The starting design is a 72-residue minibinder that sets a helix and the edge of a β-sheet against a SnoaL-like domain-containing protein. All structures and outcomes here are computational predictions, not measurements, so experiments might show different effects on binding.

Target sequence: MSSKTRTALTAGLLAVALGLGATATASAGTPRSVSGKPSDDITRIADFYGAYIDAVTDEDSGNLGTALRGHYLTADFQQELAAWEDTEHADGVLRAQNVPLAWKVTDHGSTANRTEAVVTLTWSKDTTTKLVVDMARDSRRIDHIGEQGTAAR

Starting binder sequence: RRRFRFFYRYLKQFLEWLRRNHPELLLELLEALRKKGVDIEDVFIIVMSNEDENEYYFVFPDGDVLVLRIKR

Co-folded model of the target and the binder:
Amino acid sequence: MSSKTRTALTAGLLAVALGLGATATASAGTPRSVSGKPSDDITRIADFYGAYIDAVTDEDSGNLGTALRGHYLTADFQQELAAWEDTEHADGVLRAQNVPLAWKVTDHGSTANRTEAVVTLTWSKDTTTKLVVDMARDSRRIDHIGEQGTAAR
Amino acid sequence: RRRFRFFYRYLKQFLEWLRRNHPELLLELLEALRKKGVDIEDVFIIVMSNEDENEYYFVFPDGDVLVLRIKR
């Protein structure tokens, strides 16, 4: 079993990532746009995750990540996250020690009192995590983030 | 701007905790890093909790994943 020969051939055959970069050029017909309503709960969850991930990626953001938690999360849940982070040694919003490559927020249903979303975080082309995020409609603040699972190929 | 920002406080805390409480798992992690020829800073570290265990997923640049399961 020659690991050197096998490894080199395998590495040479896996240039798939280059093709994904080319898809960004297909937007010539219609300008890209993003929209949302301030009153929409899924938009509010997406606003938090998008801003939070951007803030914690930026070395110069200061306390913006903490301020975003203060604005979008209940006080009790902020304390729950801090306790979890102290024992688990990771960011409790992201459930990781790193910032993900991408995120997506998908409506997972709601009741009269609560909105639930699935947040999908991408760590590689083959690895994602899914978090279940709950928000009380009255407060419009997130009060629970749970784990749905990890998908890897 | 860096793409794979680590929360370095958590990384330091985790590695110290692992050295102190599960030195055998730290050795397994270090061996995997050596075999891959990468530093810990090249790896994504994801933490998932279930009823009895924490699962630490180490996603290497080649897409391979190491999972360490640690009982609570």

On the binder's first helix, F7 lies against target V56, D91, L94, Q97 and N98, while Y10 covers E85, H89, A90, D91 and Q97. Binder Q13, F14 and W17 gather around target H89. The binder's first strand makes backbone hydrogen bonds from I45 to target Q97 and from V47 to target R95, and its F44 and I46 meet target W123. From the second strand, N54 and Y56 hydrogen-bond to target E88. All mutations are in the binder, and each mutant is built on the running best and compared with it.

The first mutant combines F14->Y in the first helix with V47->G and M48->Q in the first strand, and is far less likely to bind, by the model. Before, F14 met target H89, V47 met W84 and A90, and M48 met E147 and G149. The mutant cannot be placed reliably, so there are no new contacts to compare. Glycine removes a hydrophobic side chain and favors strands poorly, a plausible cause that cannot be separated from the other two mutations.

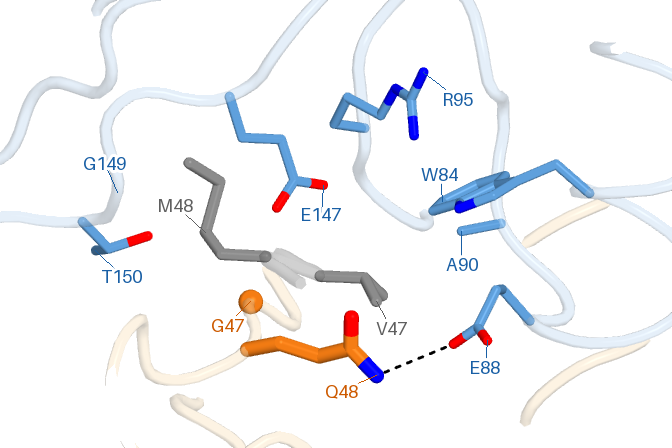
V47->G and M48->Q near target W84, A90, R95 and E147, with old side chains in gray, new ones in orange and target residues in blue. Only one of the repeated predictions is pictured each time, with dashes for its possible hydrogen bonds; the text goes by what most predictions agree on, which may be fewer bonds.

F14->M on its own is predicted to improve binding, and becomes the running best. Methionine keeps the contact with target H89. Elsewhere, the backbone of binder L11 gains a hydrogen bond to target Q97 and binder R72 forms a salt bridge with E88, while M48 loses G149. A flexible, nonpolar chain may fit beside the histidine more easily than a rigid ring.

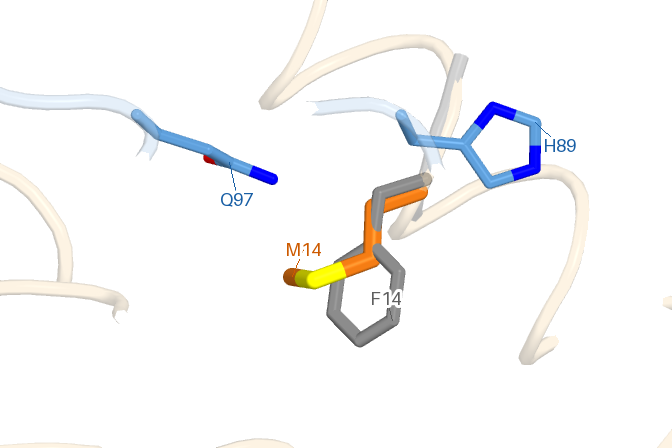
F14->M with target H89 and Q97.

Together, F4->H, I45->Y and R72->S give a mutant that is inferior by the score. In the N-terminal loop, F4 touched target T57, D58 and E59, whereas histidine reaches only E59. Y45 keeps the backbone pairing with Q97 and hydrogen-bonds to the H89 backbone, but drops the bond to N98. Serine at the C-terminus gives up the E88 salt bridge. The pose moves, and any of these losses could contribute, so the mutations are left behind.

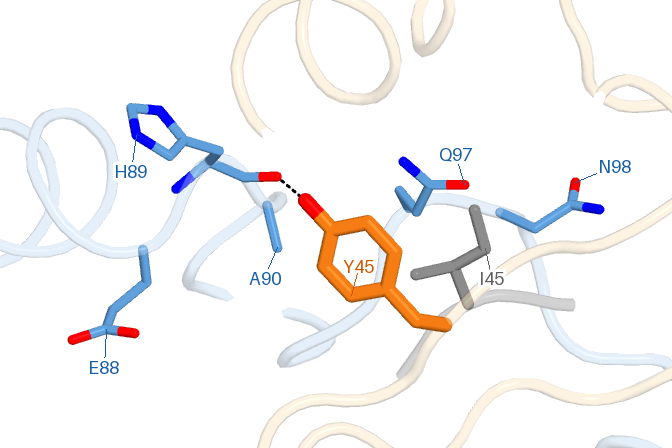
I45->Y among target H89, A90, Q97 and N98.

Y57->Q, in the second strand, leaves the score about level and is not kept. Neither side chain holds a persistent contact with the target in this comparison, which probably explains why an aromatic ring can give way to an amide.

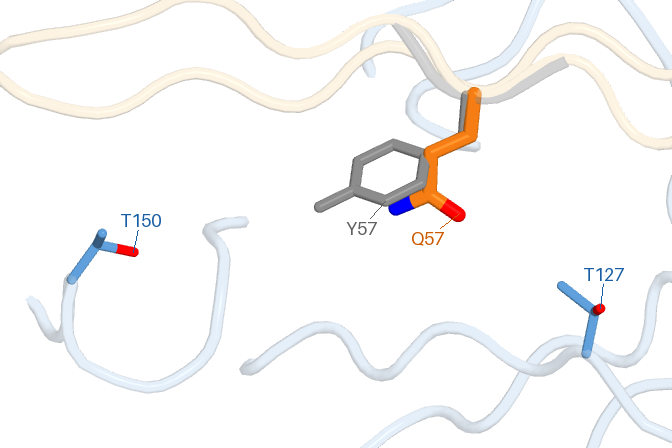
Y57->Q with target T127 and T150.

With F6->W in the first helix, predicted binding is essentially unchanged. Neither ring engages the target consistently, so the extra bulk seems to have nothing to grip. Binder F7 loses target V56 and the R72 salt bridge disappears, without an evident cost. F6 stays.

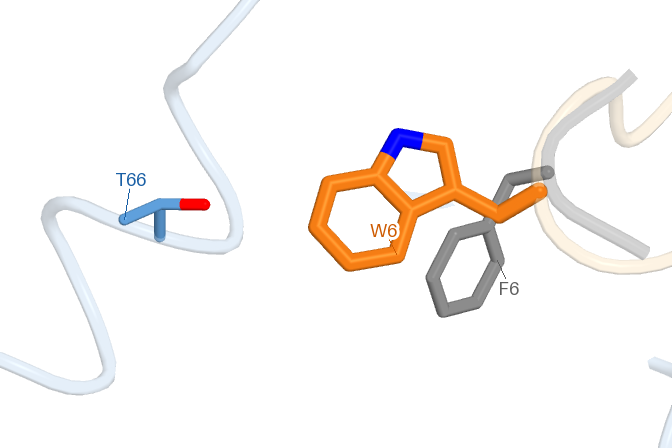
F6->W near target T66, with the old binder overlaid on the new pose.

L11->T, also in the first helix, is about as likely to bind as the running best, by the model. Leucine hydrogen-bonded to target Q97 through its backbone, and threonine also bonds to Q97. With that link preserved, the smaller, polar side chain appears to offer nothing extra and is not adopted.

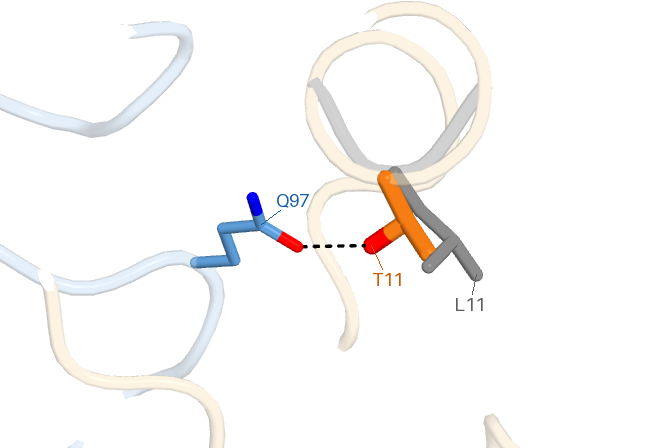
L11->T beside target Q97, with the old binder overlaid on the new pose.

The mutation F7->L is predicted to impair binding. Phenylalanine spanned target V56, D91, L94, Q97, N98 and V99. Leucine retains only D91 and Q97, with a backbone hydrogen bond to the latter. Binder L11 also loses its bond to Q97, F44 loses L101 and V59 loses T127. Leucine is hydrophobic too, so the likely shortfall is the reach and flat surface of an aromatic ring. F7 remains.

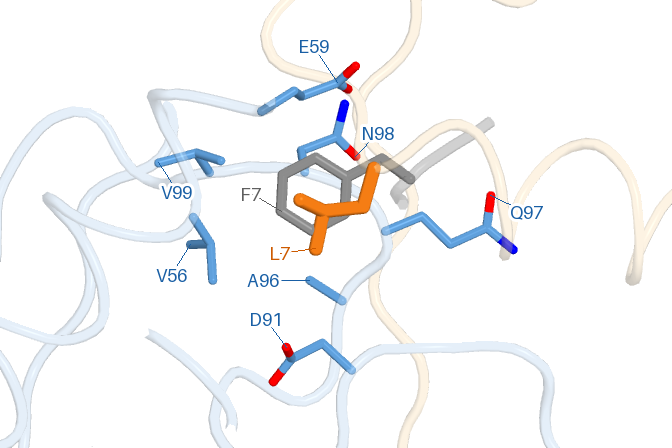
F7->L among target V56, D91, Q97, N98 and V99.

A mutant carrying M14->A, I45->V and M48->L is far inferior by the score and is dropped. Each new residue keeps its predecessor's target partners: H89 for A14, Q97 and N98 for V45, and E147 for L48. The binder does lose the L11 hydrogen bond and the R72 salt bridge. Alanine may cover H89 too thinly, but the contacts do not explain so large a fall or single out one mutation.

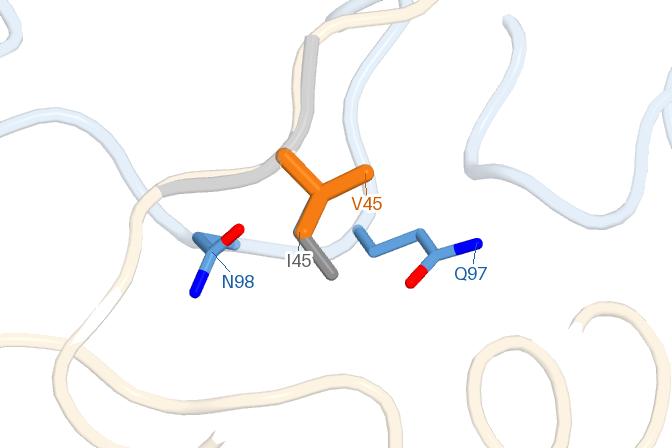
I45->V with target Q97 and N98, the old binder overlaid on the new pose.

F4->P makes the design more likely to bind, by the model, and is carried forward alongside M14. Phenylalanine lay along target T57, D58 and E59, whereas proline rests against V56 and V99. The pose adjusts, and binder Y56 loses its hydrogen bond to the E88 backbone. Two valines are plausibly better company for a nonpolar residue than a polar, acidic stretch, and proline may also stiffen the loop leading into the helix.

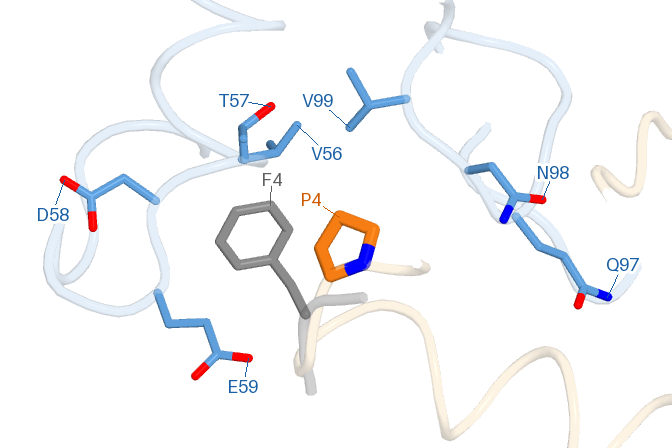
F4->P with target V56, T57, D58, E59 and V99.

Next, I45->V is joined by G63->I and D64->Y in the third strand, and the model predicts greatly impaired binding. V45 keeps the links to target Q97 and N98. Position 63 goes from grazing T127 to grazing D126, and position 64 has no lasting contact in either form. Elsewhere, binder P4 loses V56, F44 loses L101 and R72 loses E88. Bulky residues in place of a glycine and an aspartate could strain the binder's own fold, though that is not tested separately. None is retained.

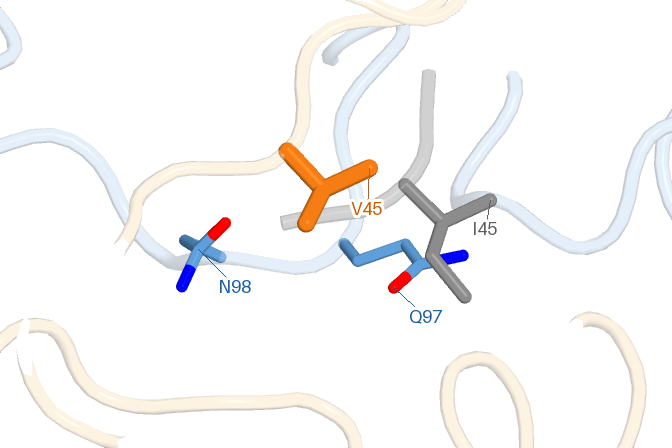
I45->V beside target Q97 and N98.

For F7->W, the score is much the same. Tryptophan covers the same target residues as phenylalanine does in the running best (V56, D91, L94, Q97 and N98), and binder R5 gains a salt bridge with E59. Read alongside the leucine mutant, this suggests that the site favors a broad aromatic face but does not reward a larger one. F7 is kept.

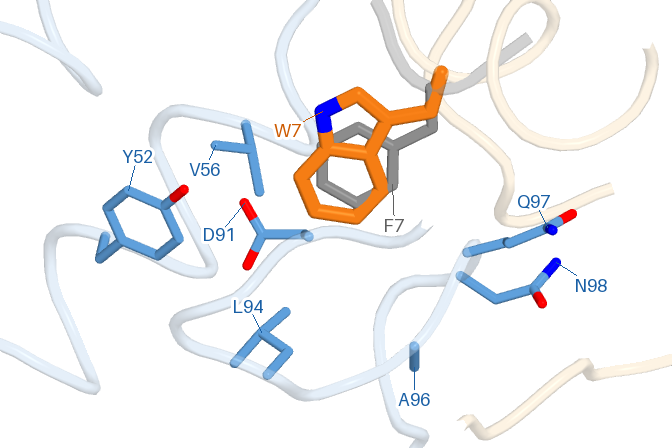
F7->W among target V56, D91, L94, Q97 and N98.

The combination of R3->L, W17->M and L25->K is less likely to bind, by the model. In the N-terminal loop, R3 lay against target Q97 and hydrogen-bonded to its backbone, and leucine does neither. M17 only brushes H89, where tryptophan made firm contact. Position 25, in the second helix, has no regular partner before or after. The pose changes, with binder M14 leaving H89, P4 leaving V56 and R72 leaving E88. New hydrogen bonds from Q13 and Y56 apparently fail to compensate, and the running best stands.

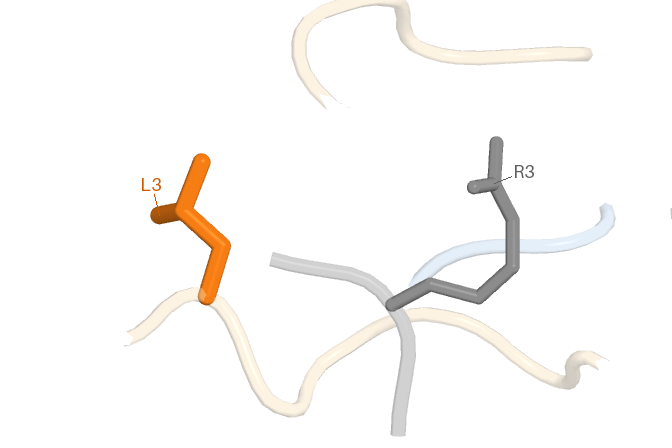
R3->L, with the old binder overlaid on the new pose and no target residue near enough to draw.

F44->K, in the first strand, has no appreciable effect on predicted binding and is set aside. Lysine still meets target N98 and W123, although it loses L101. Its long aliphatic stem can lie against a tryptophan ring, which may be why this position manages without an aromatic side chain.

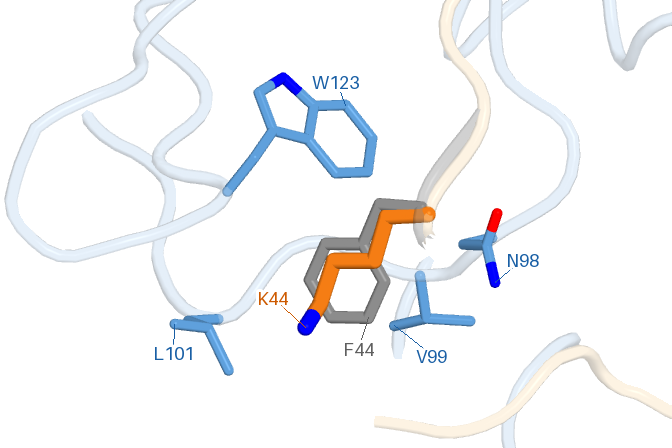
F44->K with target N98, L101 and W123.

P4->M, R5->N and M14->H together are far inferior by the score. M4 gives up target V56 and V99 for a glancing contact with E59. Binder R5 lay against E59 and bonded to it through its backbone, while asparagine scarcely reaches it. H14 keeps H89 and adds a hydrogen bond to Q97. The pose shifts, and a loosened N-terminus is a reasonable suspect, but the histidine could share the blame. All three are discarded.

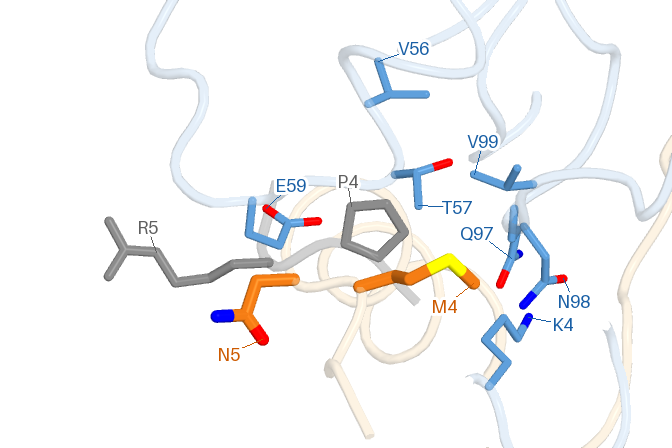
P4->M and R5->N near target V56, E59 and V99.

L66->E, in the third strand, neither improves nor impairs predicted binding to any clear degree. Leucine only skimmed target T7, and glutamate finds no stable partner, while the backbone of binder R2 gains a hydrogen bond to N98. The position seems peripheral enough to accept a charge, and L66 stays.

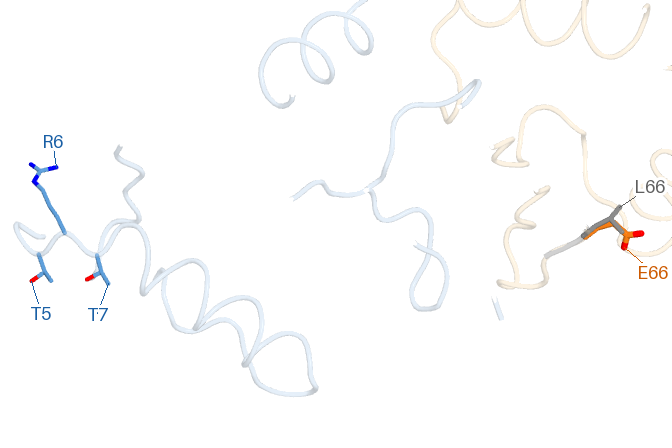
L66->E near target T5, R6 and T7.

The mutant with Y10->F, F44->I and N54->T is superior by the score, and all three mutations enter the running best. F10 keeps the tyrosine's contacts with target E85, H89, A90, D91 and Q97, so the hydroxyl looks dispensable. I44 holds N98 and W123 but loses L101. T54 preserves the hydrogen bond to E88 and now also nestles against it, while binder Y56 regains its bond to the E88 backbone. Isoleucine and threonine are β-branched and suit strands, which may help, but the gain can be credited only to the set.

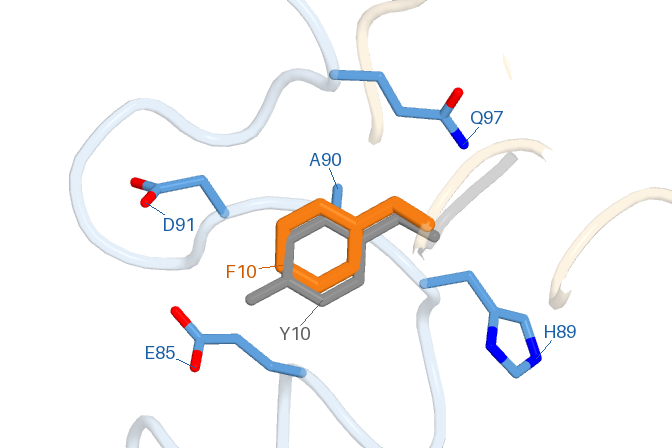
Y10->F among target E85, H89, A90, D91 and Q97.

After N50->T, in the first strand, the design is about equally likely to bind, by the model. The pose moves, but neither polar side chain settles against the target, so the swap probably has little to act on. It is not carried forward.

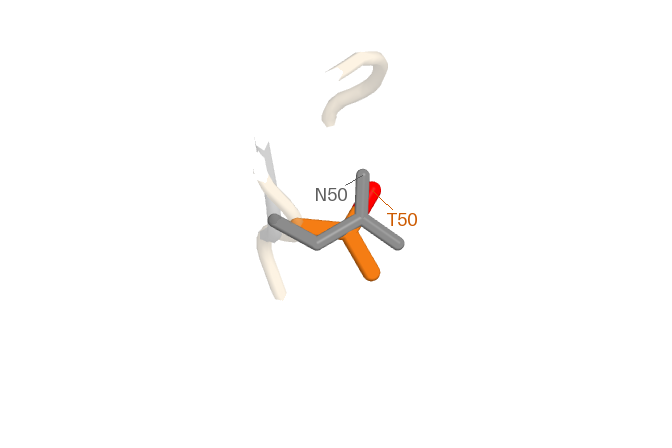
N50->T, with no target residue close enough to be shown.

I45->V by itself scores on a par with the running best, and I45 is retained. Despite a shift in pose, valine preserves the contact and backbone pairing with target Q97 and the backbone hydrogen bond to N98. These bonds do not need the extra carbon of isoleucine. The large falls in the earlier mutants containing V45 therefore probably arose from their other mutations, or from the combinations.

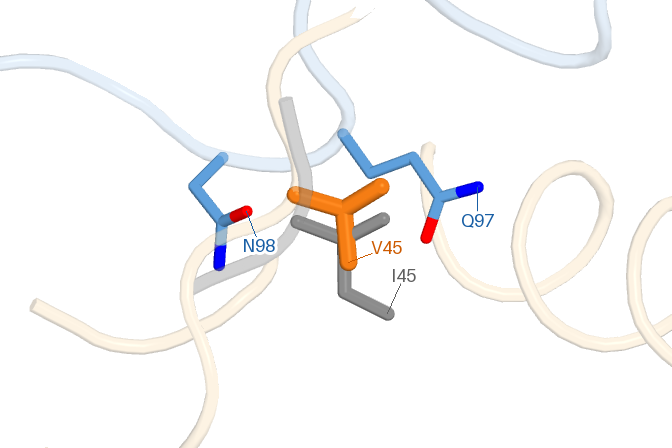
I45->V with target Q97 and N98.

The best design overall carries F4->P, Y10->F, F14->M, F44->I and N54->T. It is far superior to the starting design by the score, and its interface is predicted with confidence.

Final binder sequence: RRRPRFFYRFLKQMLEWLRRNHPELLLELLEALRKKGVDIEDVIIIVMSNEDETEYYFVFPDGDVLVLRIKR

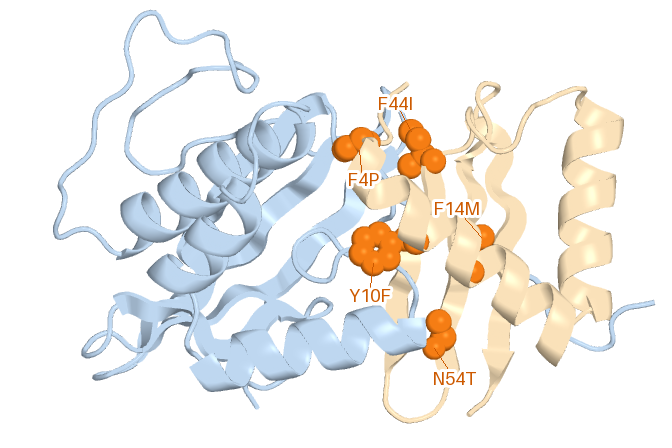
The whole final complex, with the target in pale blue, the binder in pale orange and the side chains that differ from the start as orange spheres.

For this target, the predictions favor a binder that pairs a strand with the loop at R95 to N98 and lays a helix over the neighboring surface. On the helix, they favor an aromatic residue at position 7, either phenylalanine or tryptophan, to span target V56, D91, L94, Q97 and N98. Around target H89, the best design keeps a ring at 10, methionine at 14 and tryptophan at 17, though only the methionine was tested alone. Proline at 4 is favored against target V56 and V99.

On the strand, isoleucine or valine serves at 45, and hydrophobic I46 and V47 meet target W123 and W84. Position 44 accepts aromatic, branched or long aliphatic side chains. Target E88 takes hydrogen bonds from binder T54 and Y56 and a salt bridge from R72, although that bridge can be lost without a predicted penalty. Positions 6, 11, 50, 57 and 66 tolerate the substitutions tried but gain nothing from them.

The clearest thing to avoid is shrinking the ring at 7 to leucine. The predictions also argue for caution with glycine at 47, bulky residues at 63 and 64, thinner cover over target H89 and removal of the arginines at 3 and 5, though each of these appears only alongside other mutations.